Tuning an antibody Fv against a bacterial DUF1488 protein

The target was a bacterial DUF1488 domain-containing protein, or one domain of it: MAQPSVRFEGGSGIWVAERESVGFVGTTDLGDVEFLITADALAELIDPALDGMDPETAMEGFEEHEDEIHHIARREFVKRLGGEPPILLTSADLDDQ

The starting antibody Fv had these VH and VL chains: VH: QVQLQQSGAELVRAGSSVKMSCKASGYTETIILLNWVKQRPGQGLEWIGYINIEKGGTSYNEKFKGKTTLTVDRSSSTAYMQLRSLTSEDAAVYFCARNGNAKTGSGYEIDESWGQGTTLTVSS VL: DIQMTQTTSSLSASLGDRVTISCRASQDIDEFVNWYQQKPDGTVKLLIYYSSVLTSGVPSRFSGSGSGTDYSLTISNLEHEDIATYFCQQYNQPPATFGGGTKLEIK

The site combined the target's N-terminal segment, Met1 to Val6, with a helical face from His71 to Arg80 and nearby loops. Met1 reached between VH and VL, while VH CDR3 and the VL loops met the helix. Numbering is sequential along each chain, and residues without a VH or VL label are the target's. All structures and outcomes here were computed, and none was tested experimentally.

Step 1 made Y91T and P94I in VL CDR3, where the tyrosine had packed against Gln3 and Val78 and the proline against Ser5. The pair ranked better and became the working design. VL Thr91 hydrogen-bonded to Gln3 through its backbone, while VL Ile94 only grazed the target. A smaller side chain and the removal of a proline may have let the loop settle against the N-terminal segment.

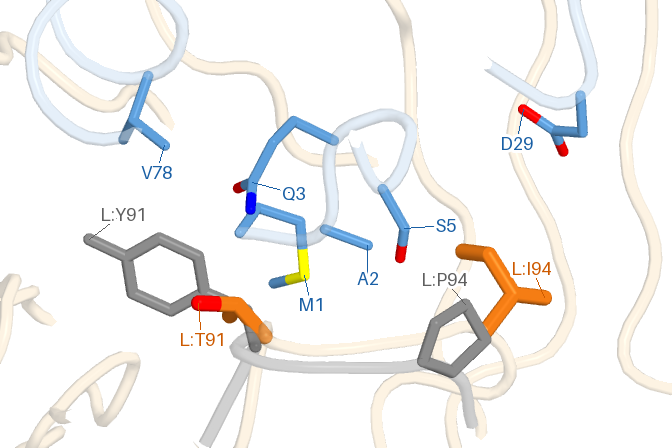
VL Y91T and P94I near Gln3, Ser5 and Val78, with old side chains gray, new ones orange and target residues blue. Throughout, dashed lines are the polar contacts of just the one model drawn; some don't hold up in repeat predictions, and the text doesn't count them.

Step 2 combined VH T30R and Y50W. The threonine had no stable contact, whereas the CDR2 tyrosine touched Ala2, Gln3, Pro4 and Leu30 and hydrogen-bonded to Asp29. This variant scored below the working design. The arginine found no partner, and the tryptophan kept only Pro4 and Leu30, perhaps fitting awkwardly because of its size.

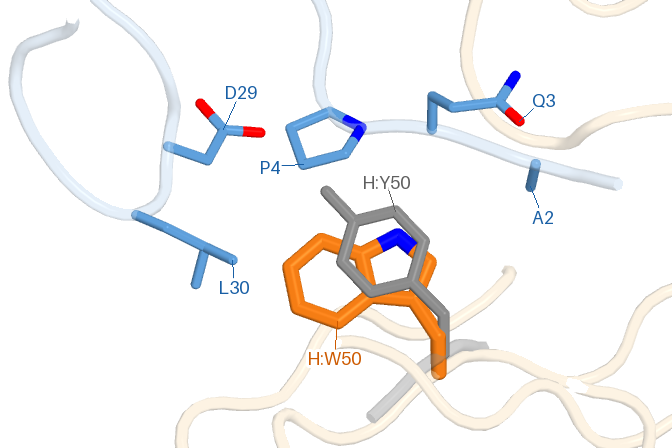
VH Y50W with Ala2, Gln3, Pro4, Asp29 and Leu30.

In step 3, VH L33F, G57S and Y108V came with VL Y49L. The old residues had touched Pro4, Leu30 (faintly), Arg80 and Lys79, respectively. The ranking hardly moved, so the working design stayed. VH Phe33 reached additional residues and VH Ser57 bonded to the Leu30 backbone, but VH Val108 lost Arg80. Gains and losses may have cancelled.

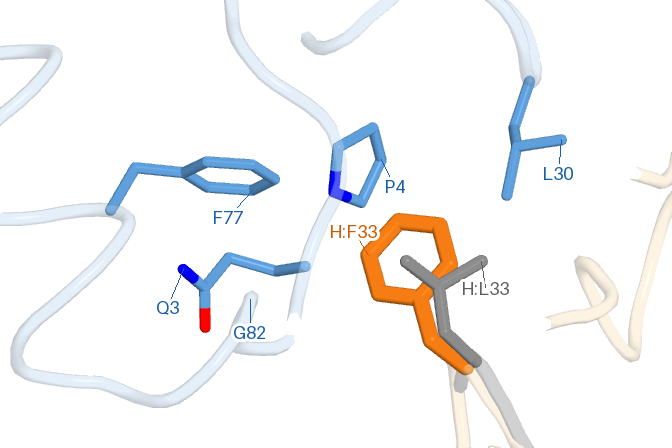
VH L33F near Pro4, Leu30, Phe77 and Gly82, with the old binder overlaid on the new pose.

Step 4 tried VH N35W and N101Q. VH Asn35 had packed against Met1 and hydrogen-bonded to the Ala2 backbone, while VH Asn101 brushed Lys79 to Leu81. The variant ranked far worse, and no reliable binding pose emerged. A tryptophan plausibly crowded the space holding the target's N-terminus.

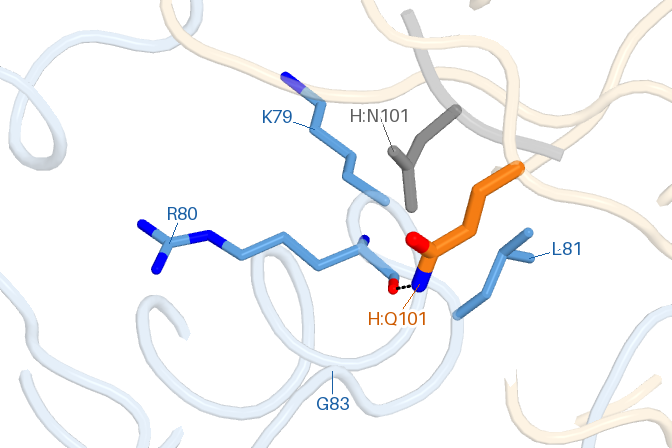
VH N101Q with Lys79, Arg80, Leu81 and Gly83.

Step 5 introduced VH L33V and Y50V, shrinking two side chains that lay against Pro4. It scored level with the working design and was set aside. The pose shifted, both valines touched Leu30, and new backbone bonds to Leu30 and Leu81 appeared, apparently offsetting lost bonds to Ala2 and Asp29.

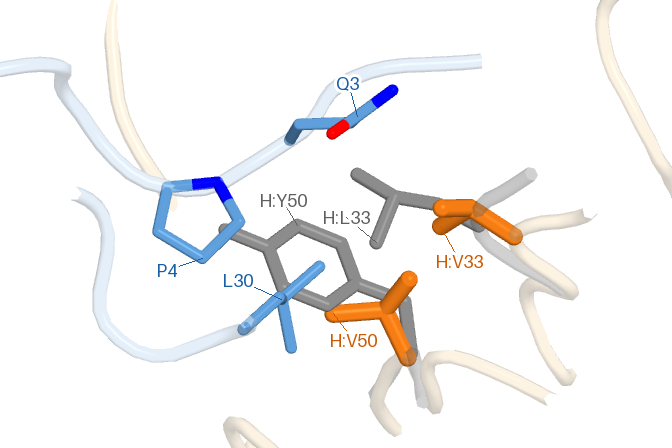
VH Y50V and L33V near Gln3, Pro4 and Leu30, with the old binder overlaid on the new pose.

VH Y50H and VL A96G made up step 6, changing two residues that packed against Ala2. The result ranked about the same and was not kept. The histidine preserved the Asp29 bond, and the glycine's backbone bonded to Gln3, which may have compensated for thinner packing around Ala2 and Pro4.

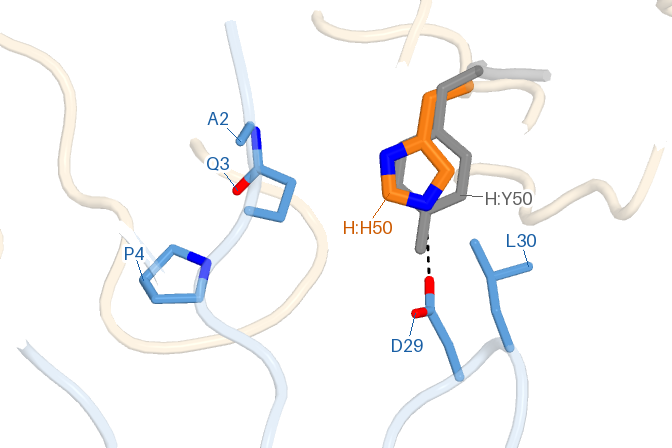
VH Y50H with Ala2, Gln3, Pro4, Asp29 and Leu30.

Step 7 brought VH T58S, N101W and E112P together with VL F32L. The threonine and asparagine had made only glancing contacts, but VH Glu112 bonded to the Met1 backbone and VL Phe32 covered Arg74 and Val78. The set came out behind in the prediction. Although the tryptophan gained packing on Arg80, Gly83 and Glu84, the proline left Met1 and the leucine left Arg74. Losing the glutamate was a likely cost, since its negative charge suits a free N-terminus.

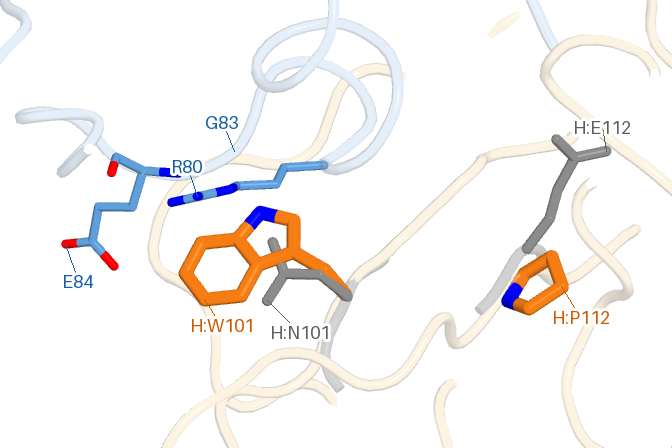
VH N101W and E112P with Arg80, Gly83 and Glu84, the old binder overlaid on the new pose.

Step 8 tested VH I31P and L33Y, at residues touching Gly82 and Pro4, plus VL F32V and N92Y, at residues touching Arg74. The score was essentially unchanged, as was the working design. The proline lost contact, while VH Tyr33 spread over Gln3, Pro4 and Leu30. The valine kept Arg74 and Val78, and VL Tyr92 packed against Arg74 instead of bonding to it, in what looked like an even trade.

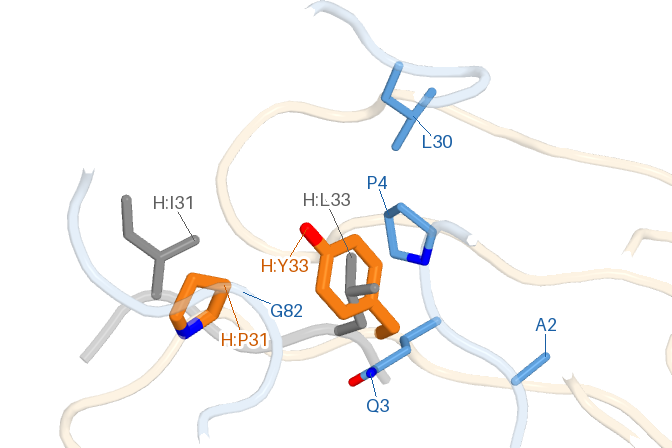
VH L33Y and I31P near Gln3, Pro4, Leu30 and Gly82.

Step 9 was VL E31D alone, at a CDR1 residue with no lasting target contact. It ranked alongside the working design and was dropped. The aspartate also made no contact, so shortening the side chain while keeping its charge probably changed little.

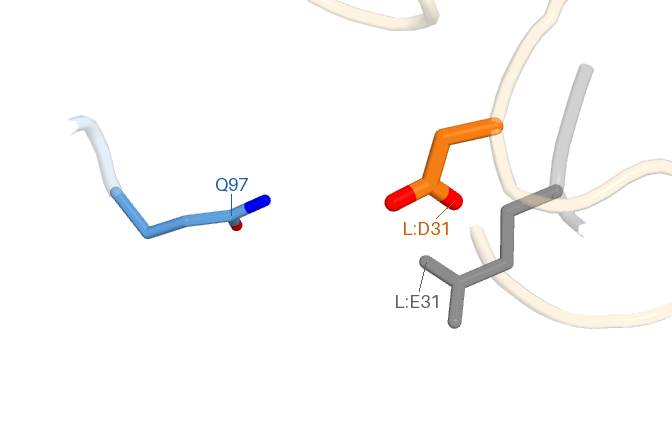
VL E31D with Gln97.

Step 10 made VH L33G, N35Q, N99R and Y108G. The leucine and tyrosine had packed on Pro4 and Arg80, and both asparagines touched Met1 and bonded to the N-terminal backbone. The variant fell far behind in the prediction, with no dependable pose. The glycines removed packing surface, and the longer side chains may have obstructed Met1.

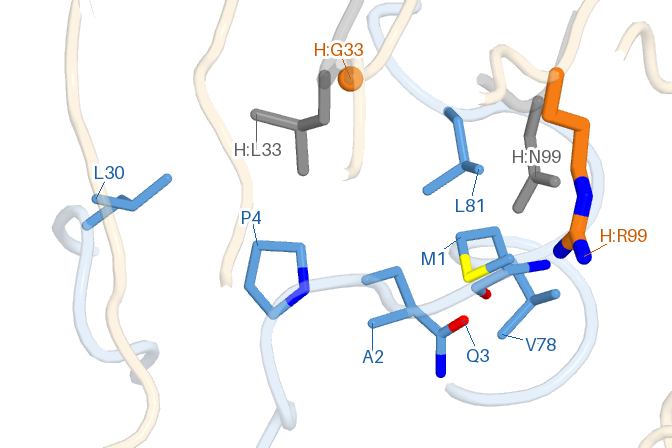
VH N99R and L33G near Met1 to Pro4 and Leu81, with the variant overlaid on the earlier design's pose.

In step 11, VH N35L and N99F replaced the same asparagines, alongside VH I31F, which changed a contact with Gly82, and VL I94Y, at a residue only skimming the target. This scored far below the working design, and the complex could not be placed with confidence. Neither leucine nor phenylalanine can form an amide's hydrogen bonds, a plausible problem beside the target's backbone.

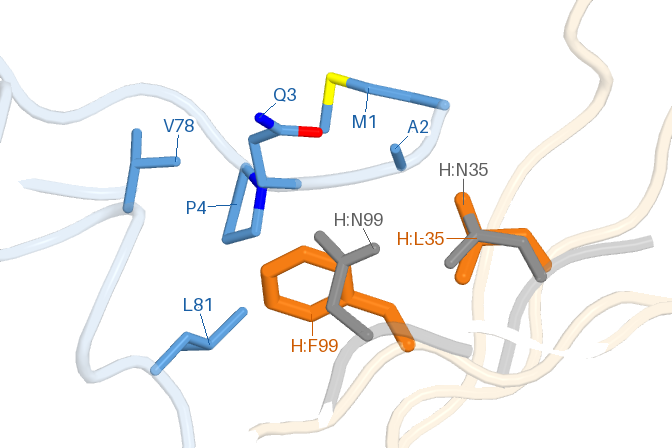
VH N99F and N35L near Met1, Ala2, Gln3 and Leu81.

Step 12 combined VH L33F, G57L, G107K and Y108W. The leucine had touched Pro4 and the tyrosine Arg80, while the glycines contributed little or no contact. The variant ranked far better and became the working design. In CDR3, VH Lys107 formed a salt bridge with Asp95 and bonded to the Ala92 and Asp95 backbones, and VH Trp108 covered Lys79 and Arg80. VH Phe33 packed on Gln3 and Pro4, VH Leu57 had no stable partner, and the Asp29 bonds disappeared. L33F had also been in the neutral step 3, which points toward CDR3 as the source of the gain, though no mutation was isolated.

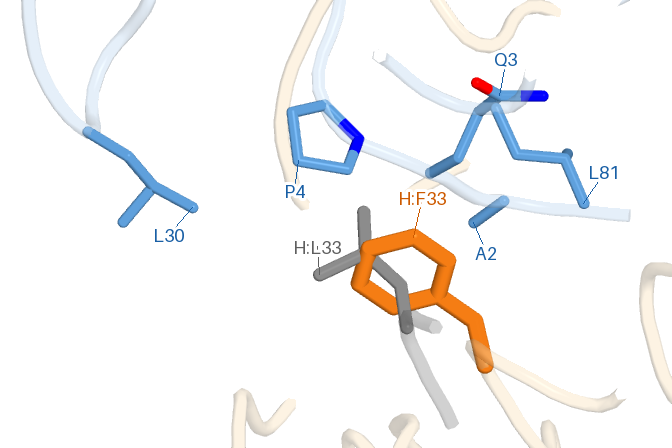
VH L33F with Ala2, Gln3, Pro4, Leu30 and Leu81.

Step 13 applied VH F33L, K107M, W108D and I110D, changing three of those new contacts and an isoleucine that lay against Val78, Lys79 and Leu81. It came out far behind in the prediction. The pose moved, the leucine made only faint contacts, and all three CDR3 replacements lost hold of the target. Despite its positive charges, this patch seemed to favor nonpolar packing over aspartates.

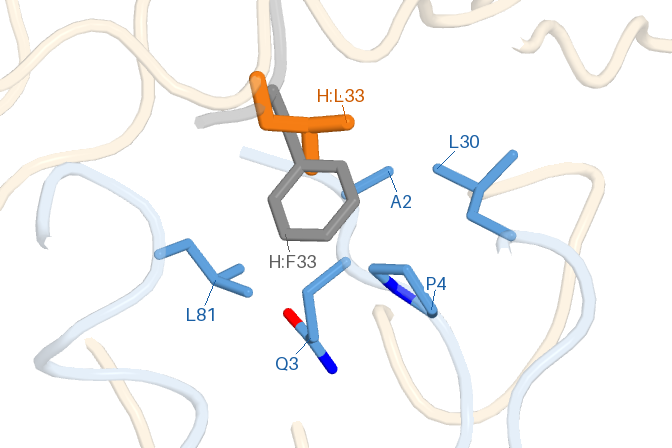
VH F33L near Gln3, Pro4 and Leu81, with the old binder overlaid on the new pose.

Step 14 changed one CDR2 residue, VL V53D, where the valine had rested against Arg75. The design ranked far worse. The aspartate merely brushed Arg75, Lys79 and Gln97, and the salt bridge from VH Lys107 to Asp95 vanished. Arg75 was probably serving as a packing surface, and the added charge may also have disturbed the target's acidic tail.

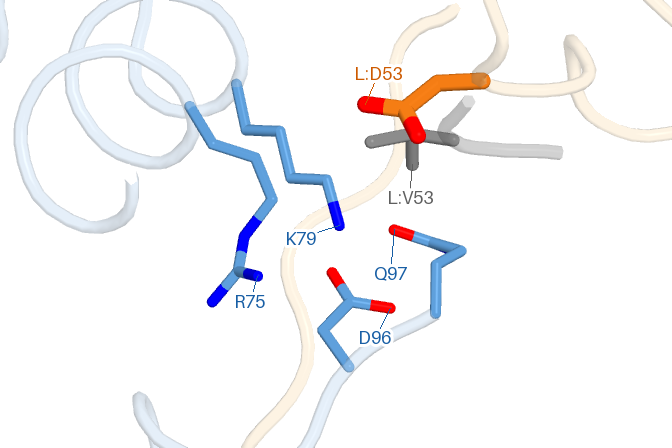
VL V53D with Arg75, Lys79, Asp96 and Gln97.

Step 15 paired VH N99I with VL Y50W. The asparagine had bonded to the Met1 and Ala2 backbones, and the tyrosine lay along His71, Arg74 and Arg75, bonding to Arg74. The pair scored far below the working design. The isoleucine still packed on Met1 but made neither bond, and the tryptophan touched only Arg75 and Lys79. New polar contacts elsewhere apparently could not cover these losses.

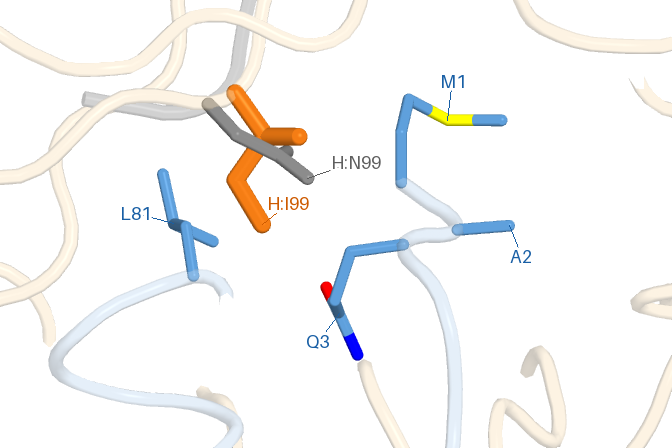
VH N99I with Met1, Ala2, Gln3 and Leu81.

Step 16 was VH I32A, trimming a CDR1 side chain that packed against Leu81. It came out ahead in the prediction and became the working design. The alanine scarcely reached Leu81, while VL Gln89 gained contact with Met1. Less bulk may have let the target seat more comfortably, but the contacts do not clearly explain the gain.

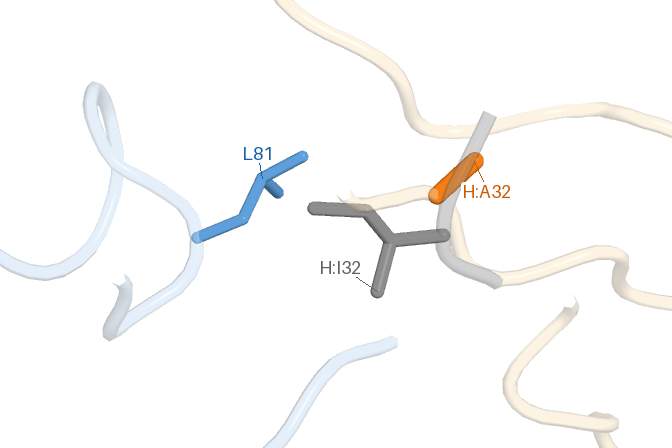
VH I32A with Leu81.

Step 17 made VH E109W, at a residue grazing Lys79, and VL Q89S, at one packing on Met1. The variant ranked far worse. The tryptophan still only grazed Lys79, the serine lost Met1, and VH Asn101 lost its bond to the Lys79 backbone. A gap beside Met1 or a disturbed VH CDR3 could each have been responsible.

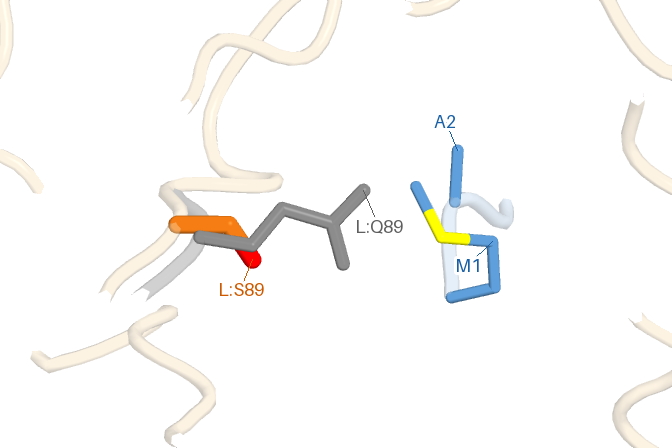
VL Q89S with Met1 and Ala2.

Step 18 tried VL F32T, replacing a ring that spanned Ser5, Val6, Arg74 and Val78. It scored below the working design. The threonine kept only Arg74, and VL Tyr49 and VL Val53 lost helix contacts. Since valine had been tolerated among the mutations of step 8, lost nonpolar packing may have mattered more than the ring itself.

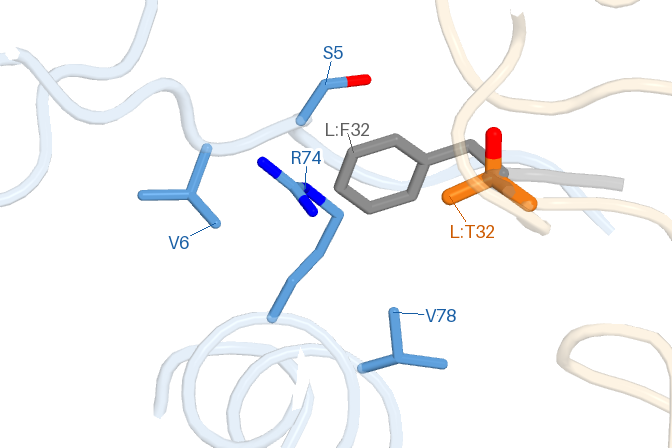
VL F32T with Ser5, Val6, Arg74 and Val78.

The best design was the one from step 16, carrying VH I32A, L33F, G57L, G107K and Y108W with VL Y91T and P94I. It ranked far better than the start, with a confidently predicted interface: VH: QVQLQQSGAELVRAGSSVKMSCKASGYTETIAFLNWVKQRPGQGLEWIGYINIEKGLTSYNEKFKGKTTLTVDRSSSTAYMQLRSLTSEDAAVYFCARNGNAKTGSKWEIDESWGQGTTLTVSS VL: DIQMTQTTSSLSASLGDRVTISCRASQDIDEFVNWYQQKPDGTVKLLIYYSSVLTSGVPSRFSGSGSGTDYSLTISNLEHEDIATYFCQQTNQIPATFGGGTKLEIK

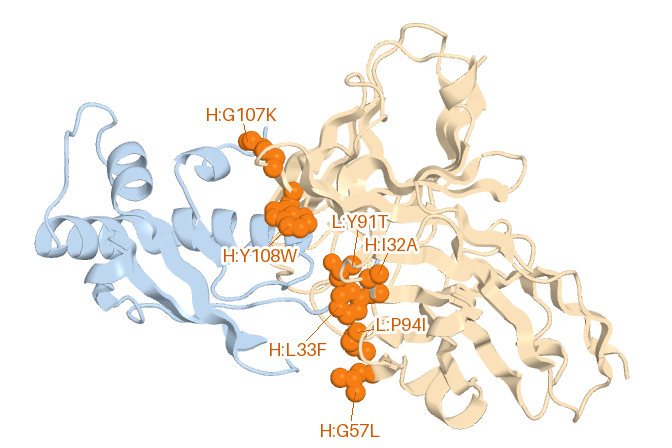
The final complex, with the target pale blue, the binder pale orange and side chains that differ from the start as orange spheres.

The predictions favored a close-fitting pocket for the target's N-terminus. VH Asn35, Asn99 and Glu112 and VL Tyr36 supplied backbone hydrogen bonds, while VH Val37 and Trp114 and VL Gln89 and Phe98 enclosed Met1. Every variant that replaced either asparagine fared far worse, though always with other mutations present, so small polar side chains looked safest there.

Along the helix, the predictions favored nonpolar and aromatic surfaces: VH Trp108 and Ile110 and VL Phe32, Tyr50 and Val53. They also favored a design with VH Lys107 reaching Asp95, a small residue at VH 32, and threonine and isoleucine at VL 91 and 94. VH 33 and 50 tolerated several side chains, and bonds to Asp29 appeared dispensable. The changes to avoid were crowding or hollowing out the Met1 pocket, removing its hydrogen bonds, and trading helix packing for aspartates simply because arginine and lysine lay nearby.